Designing a minibinder for RNA 2',3'-cyclic phosphodiesterase

Target, RNA 2',3'-cyclic phosphodiesterase from Geobacteraceae: MYRLFVAIDLPDEIKKAVADMRSDLPGAHWVAAEQIHLTLRFIGEVDDQLFAQIKDVLANVTGRPLRLALTGIGHFPPGKHARVLWVGMETNEELLELQRHVELALINTGIAPEERRFSPHITIARMKDIQETRVVAFEEKHREFITPSFPVDAFHLYSSTLSREGAIHKREATYSLAVKAK

Starting binder: MKINFDDEFPDALLDLREGNVFDLLDYYNDVLEEEEDDEEFADTENGKEFKEYFKKFFKRYMGEELFKEYLEQ

In silico complex, binder last:
């Protein structure tokens, strides 16, 4: 059994910029710098046969190299009892198109469609029992957070192993973003 | 109702499935312990529906072993 997700990696300098915000919200469970990523599709548990099929169909996904810039801070759920702190990004049509192609490829293996529209975000912390006013204050302090534009020229298939302290990620495959011959 | 089961998962639940299993369980328990209309959400029809939904969700994304450990029974 494999527990899979499809993601884009961020450059080290971008992960460092995100991680440098950690000291301002005590009691948050910060995502380790090496695990900061942009999820395109969380798949869940699959057997070895479906894993092999997923690897094969993702190789056929096409997309152009694209550029992203992170901006904005928010939390889920909105309002009280924030559980997830995240960084947003500038709207990017190439990213949305890439995610749609990934979703369609996965559906062709028999994986059920994702029930919610793709909402691109970077999870930076998960939390419990943090006062809403502290979360809002953190967001206000970092409201002008923005990164330089950075290139994205690949996406990856990851497997995840759950532990008490979080997930351990293994990159199972890498897929280049390039214009392919028709 | 706090969670729209008819058309979408909450964004918090969908993000928490990627992380620490205890953050996900803590969210579940906190939702069940909220009060609506003079009763605990866990005892309402929506709360009972949420419990069944969450068990399927947890089993799907956390796996059988963790489901047996934390939610079976």

All structures and outcomes here are model predictions, untested by experiment.

The binder's Phe22 (helix 2) touches the target's Arg164, and Tyr61 (helix 3) its Phe42. Is predicted binding gained or reduced with leucine in place of Phe22 and glutamate in place of Tyr61?

Result: Reduced. The variant has no reliable modelled position, so its contacts are unknown. Losing either aromatic ring could be responsible.

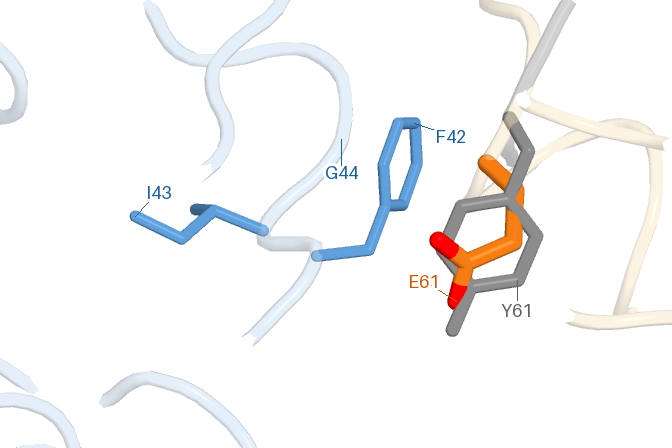
Glutamate replacing binder Tyr61 near target Phe42, Ile43 and Gly44, with old side chain gray, new orange and target blue. Dashes in these pictures mark polar contacts in a single prediction; some don't hold up in repeat predictions, and the text doesn't count them.

In binder helix 1, Ala12 touches target Phe76 and Pro77, while Glu18 meets Phe42 and hydrogen-bonds to Thr39. Are phenylalanine in place of Ala12 and arginine in place of Glu18 expected to increase affinity?

Result: No; a decrease is expected. Again the binder cannot be placed reliably, leaving the cause open.

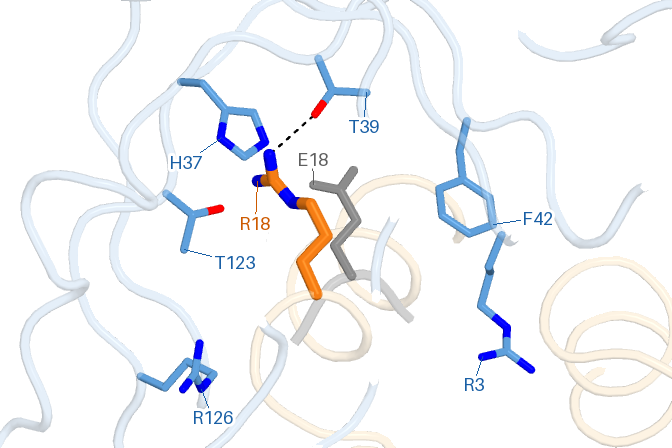
Arginine replacing binder Glu18 near target His37, Thr39 and Arg126.

The binder's loop residue Lys2 makes no lasting contact. Arg17 (helix 1) touches target Phe42, pairs with Glu114 and bonds to Arg3 through its backbone. Do glutamate in place of Lys2 and alanine in place of Arg17 do anything to predicted binding?

Result: Yes, they strengthen it, and this becomes the current lead. Glu2 stays clear, and Ala17 keeps only the Phe42 contact. Binder Glu18 gains a hydrogen bond to target His37, and Gly19 a backbone bond to Ala167. Removing the long arginine may let this stretch settle closer, though neither mutation is isolated.

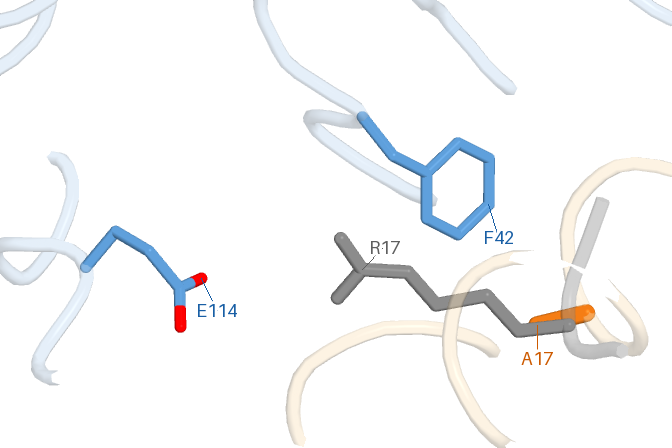
Alanine replacing binder Arg17 near target Phe42 and Glu114.

Binder Glu18 now touches target Phe5 and Phe42 and hydrogen-bonds to His37 and Thr39; loop residue Glu34 bonds to target Lys80 and His81. Do serine in place of Glu18 and tyrosine in place of Glu34 leave the modelled target bound more firmly than the current lead does?

Result: No, less firmly. Ser18 bonds to target Arg126 but seems too short for His37 and Thr39, while Tyr34 loses the Lys80 salt bridge.

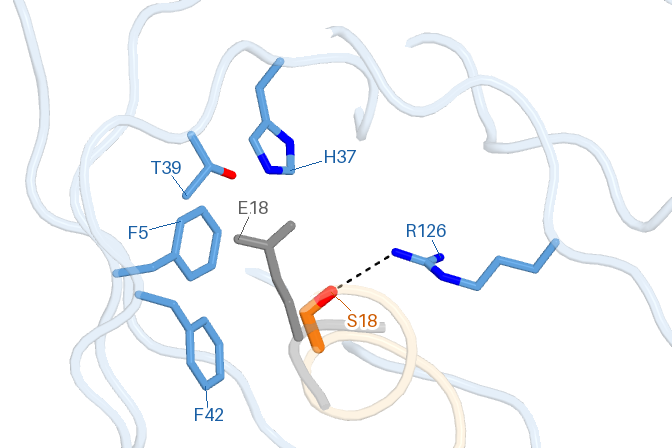
Serine replacing binder Glu18 near target His37, Thr39 and Arg126.

Binder Tyr27 (helix 2) lies against target Pro77, His81 and Arg83, and Glu18 bonds to His37 and Thr39. Is a variant with lysine in place of Glu18 and isoleucine in place of Tyr27 predicted to bind more strongly?

Result: No, it appears to bind much more weakly. Lys18 keeps target Thr39 but loses His37, and Ile27 loses His81. A positive charge near the target's Arg126 may be costly.

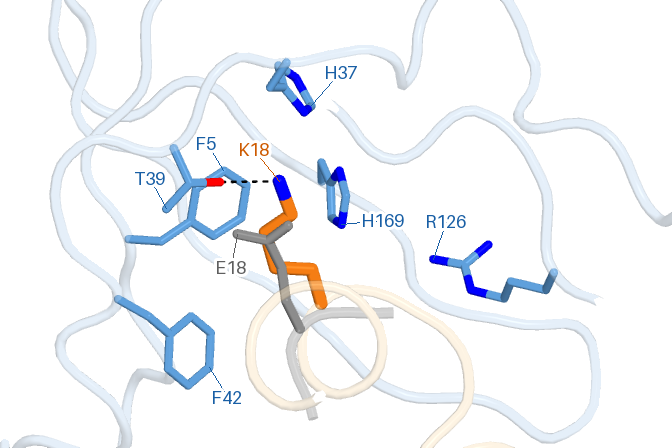
Lysine replacing binder Glu18 near target His37, Thr39 and Arg126.

Binder Asp11 (helix 1) touches target Phe76 and pairs with Arg116; Val21 (helix 2) touches Leu162. How do arginine in place of Asp11 and alanine in place of Val21 alter predicted recognition?

Result: Recognition is essentially unchanged. Arg11 trades the salt bridge for a hydrogen bond to the target's Arg117 backbone, perhaps compensating, and Ala21 still reaches Leu162.

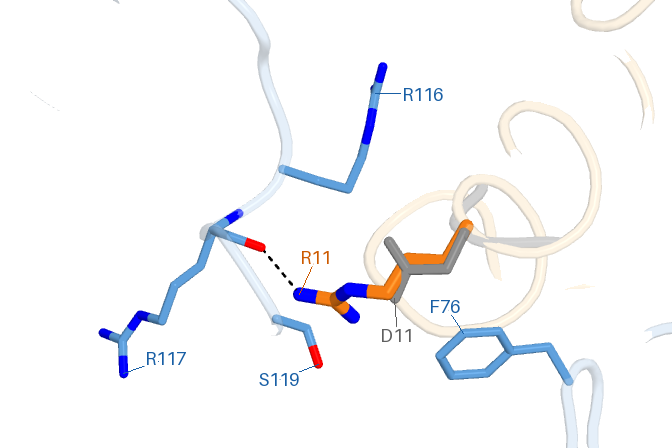
Arginine replacing binder Asp11 near target Phe76, Arg116 and Arg117.

Binder Tyr61 covers target Phe42 through Gly44 and hydrogen-bonds to Glu114, while Asp11 pairs with Arg116. Is predicted binding gained or reduced with methionine in place of Asp11 and leucine in place of Tyr61?

Result: Reduced. Met11 still touches target Phe76, and Leu61 Phe42, but neither can form those side-chain bonds, a plausible cause.

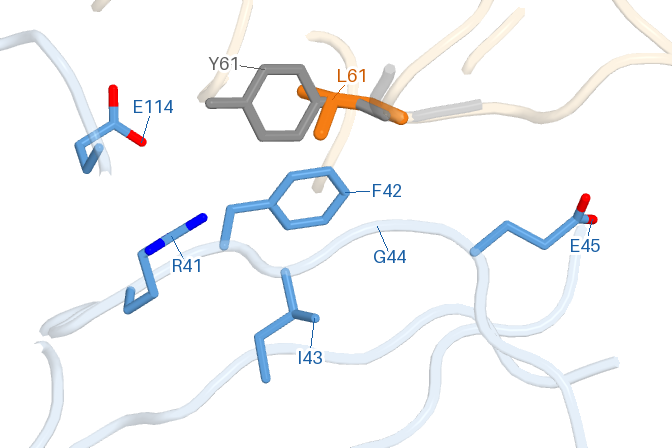
Leucine replacing binder Tyr61 near target Phe42 and Glu114.

In binder helix 4, Glu64 grazes target Glu45, and Leu66 grazes Arg3. Are aspartate in place of Glu64 and methionine in place of Leu66 expected to increase affinity?

Result: No; little change is expected. Asp64 makes no lasting contact and Met66 only brushes target Arg3, suggesting both are peripheral.

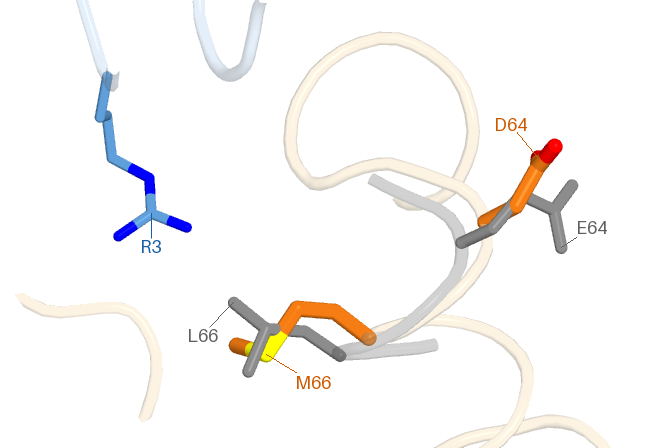
Binder methionine at 66 and aspartate at 64, with target Arg3.

Binder Ala12 meets target Phe76 and Pro77, and Tyr61 meets Phe42 and Glu114. Do valine in place of Ala12 and lysine in place of Tyr61 do anything to predicted binding?

Result: Not really, they are neutral. Val12 keeps the same neighbours. Lys61 still touches target Phe42 and forms a salt bridge with Glu114, which may offset its closeness to positive Arg41.

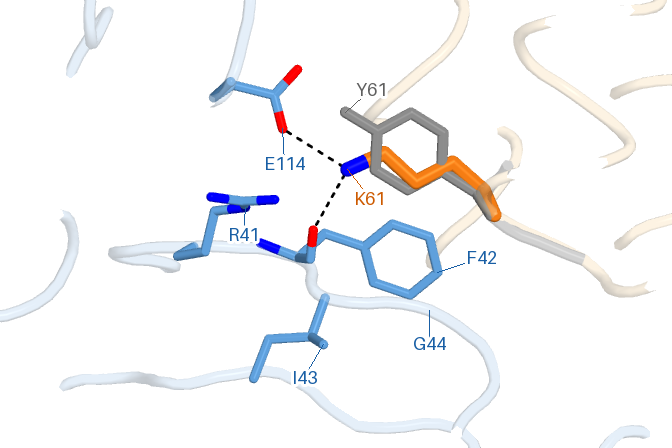
Lysine replacing binder Tyr61 near target Arg41, Phe42 and Glu114.

In binder helix 1, Pro10 touches target Arg116, and Ala12 touches Phe76 and Pro77. Do alanine in place of Pro10 and phenylalanine in place of Ala12 leave the modelled target bound more firmly?

Result: Yes, more firmly, making this the current lead. Phe12 also reaches target Arg83 and Val84, probably filling a largely nonpolar patch. Ala10 keeps Arg116 and may favor the helix, so either could contribute. Phe12's earlier setback now points toward its partner, Arg18, although the background differs.

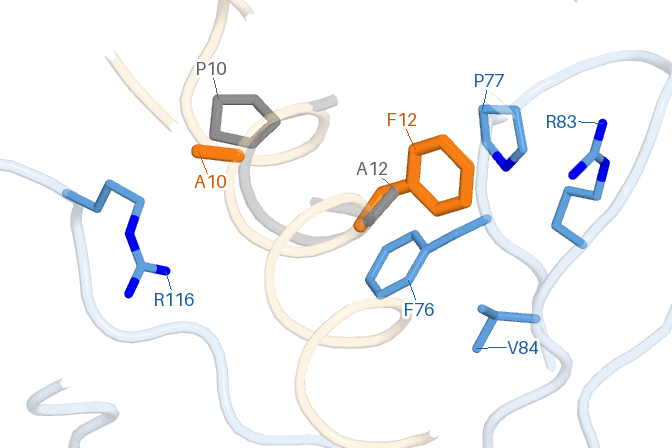
Binder phenylalanine at 12 and alanine at 10 near target Phe76, Val84 and Arg116.

Binder Glu8 (helix 1) touches target Phe76 and Pro78; Met62 (helix 3) touches Arg3 and Phe42. Is a variant with phenylalanine in place of both Glu8 and Met62 predicted to bind more strongly?

Result: No, it appears to bind more weakly. Phe62 adds target Glu45, but Phe8 loses Pro78 and binder Asp15 loses its salt bridge to target Arg126. Helix 1 may have shifted.

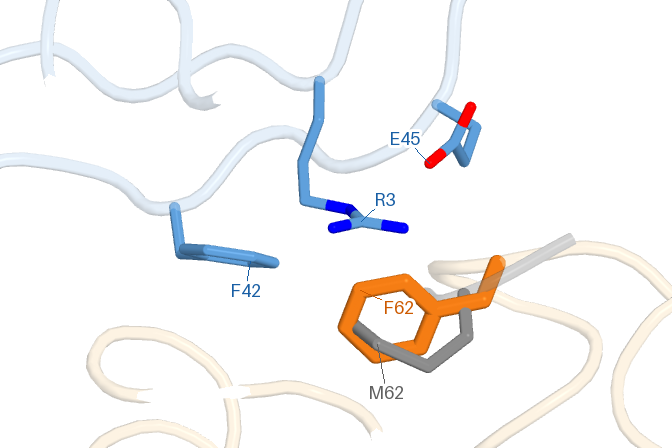
Phenylalanine replacing binder Met62 near target Arg3, Phe42 and Glu45.

Binder Tyr61 touches target Phe42 and bonds to Glu114, while Leu66 grazes Arg3 and Leu162. How do phenylalanine in place of Tyr61 and arginine in place of Leu66 alter predicted recognition?

Result: Recognition worsens. Phe61 lacks the hydroxyl that bonds to target Glu114, and Arg66 pairs with Glu45 but approaches positive Arg3. Either could hurt.

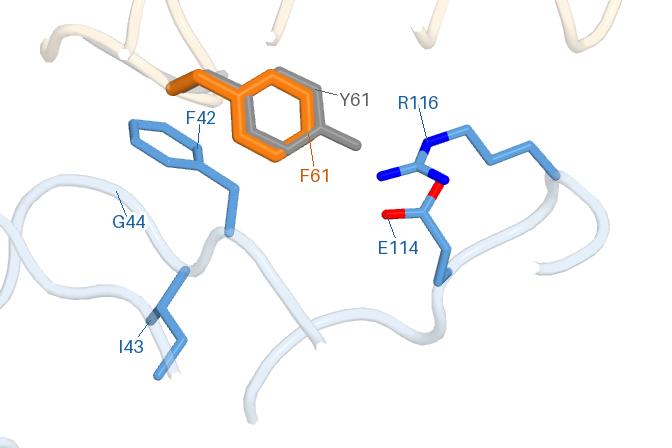
Phenylalanine replacing binder Tyr61 near target Phe42 and Glu114.

Binder Asp11 meets target Phe76 and Arg116, and Met62 meets Arg3 and Phe42. Is predicted binding gained or reduced with asparagine in place of Asp11 and phenylalanine in place of Met62?

Result: Neither; it is about the same. Asn11 hydrogen-bonds to target Arg116 and the Arg117 backbone, so polarity may suffice here. Phe62 again adds Glu45 and seems tolerated, casting suspicion on Phe8 earlier.

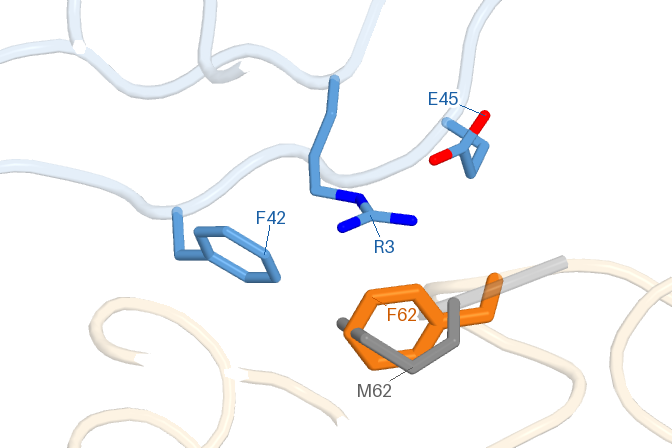
Phenylalanine replacing binder Met62 beside target Arg3, Phe42 and Glu45.

In binder helix 1, Leu14 touches target Phe42 and Arg116, while Asp15 touches Val84, hydrogen-bonds to Thr123 and pairs with Arg126. Is tyrosine in place of both Leu14 and Asp15 expected to increase affinity?

Result: No; a large decrease is expected. Tyr14 gains a bond to target Glu114, but Tyr15 turns toward Phe76 and His121, losing Thr123 and the salt bridge. Two bulky rings probably fit poorly here.

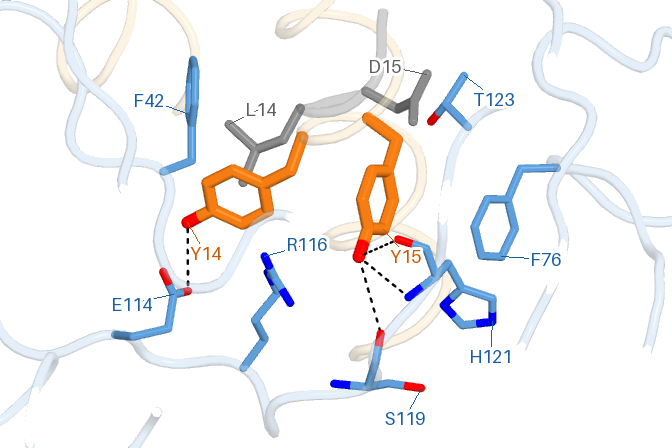
Tyrosines replacing binder Leu14 and Asp15 near target Phe42, His121 and Thr123.

Binder Gly19, ending helix 1, bonds to the target's Ala167 backbone, and Leu66 grazes Arg3 and Leu162. Do glutamine in place of Gly19 and methionine in place of Leu66 do anything to predicted binding?

Result: Not really, they are neutral. Gln19 keeps the backbone bond and reaches target Thr123 and Arg126, perhaps compensating as binder Asp15 loses contacts there. Met66 touches target Leu162.

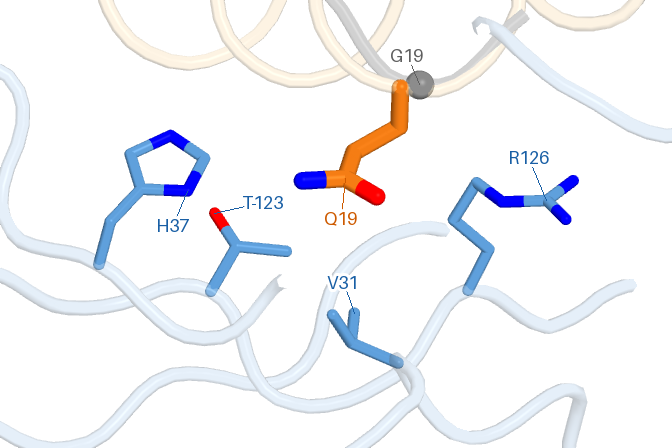
Glutamine replacing binder Gly19 near target Thr123 and Arg126.

Binder Asp15 bonds to target Thr123 and Arg126, and neighbouring Leu16 skims Arg83 and Val84. Do glutamate in place of Asp15 and tryptophan in place of Leu16 leave the modelled target bound more firmly?

Result: No, far less firmly. Glu15 keeps a bond to target Thr123 but loses the Arg126 salt bridge. Trp16 presses against target Arg83 and Lys128, plausibly displacing binder Asp30, which loses its salt bridges to both.

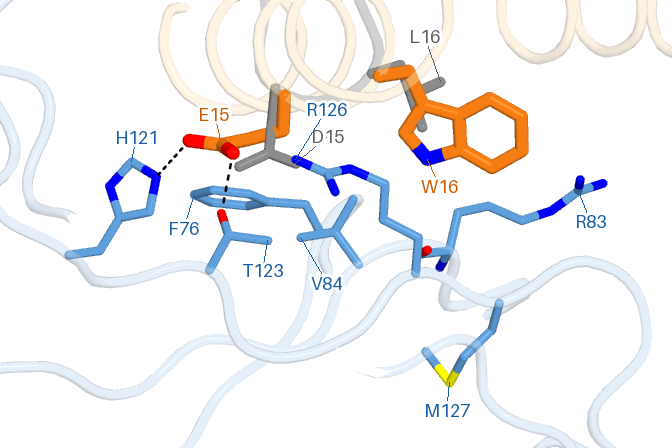
Binder glutamate at 15 and tryptophan at 16 near target Arg83, Thr123 and Arg126.

Binder Tyr27 rests against target Arg83, and Glu64 grazes Glu45. Is a variant with methionine in place of Tyr27 and asparagine in place of Glu64 predicted to bind more strongly?

Result: No, it appears to bind more weakly. Both keep their neighbours, so their contacts explain little. A ring may suit target Arg83 better, and binder Asp15 also loses its salt bridge.

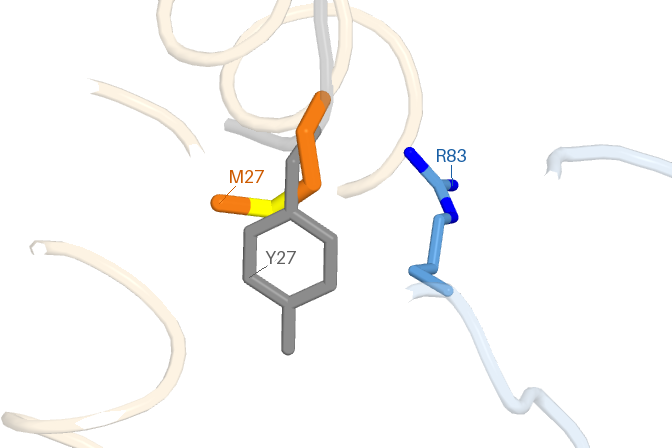
Methionine replacing binder Tyr27 beside target Arg83.

The best design carries Glu2, Ala10, Phe12 and Ala17, and is predicted to bind far better than the starting binder, with a confidently modelled interface.

Final binder: MEINFDDEFADFLLDLAEGNVFDLLDYYNDVLEEEEDDEEFADTENGKEFKEYFKKFFKRYMGEELFKEYLEQ

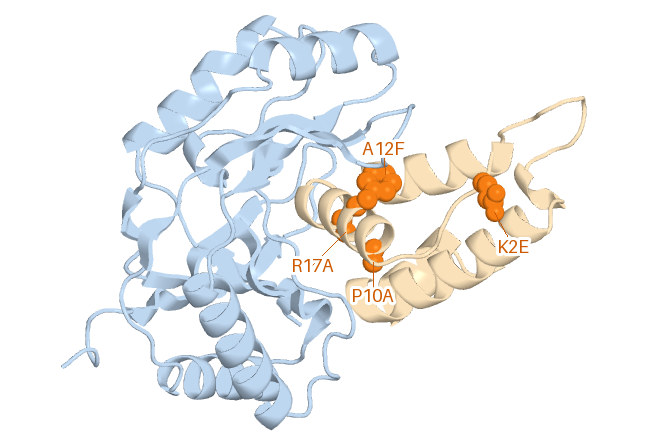
The final complex, target pale blue and binder pale orange, with changed side chains as orange spheres.

Because mutations came in pairs, single-position lessons remain inferences. The predictions favor an interface carried mainly by binder helix 1: phenylalanine at 12 against target Phe76, Pro77 and Val84, leucine at 14 against Phe42, aspartate at 15 for Thr123 and Arg126, and glutamate at 18 for His37 and Thr39. Alanine suits binder positions 10 and 17, and 11 accepts varied polar side chains.

Elsewhere they favor the binder's Tyr27 against target Arg83, Asp30 paired with Arg83 and Lys128, and tyrosine or lysine at 61 to touch Phe42 while bonding to Glu114. They disfavor shortening or reversing the charge of binder Glu18, enlarging positions 14 to 16, and putting a nonpolar or acidic side chain at 61.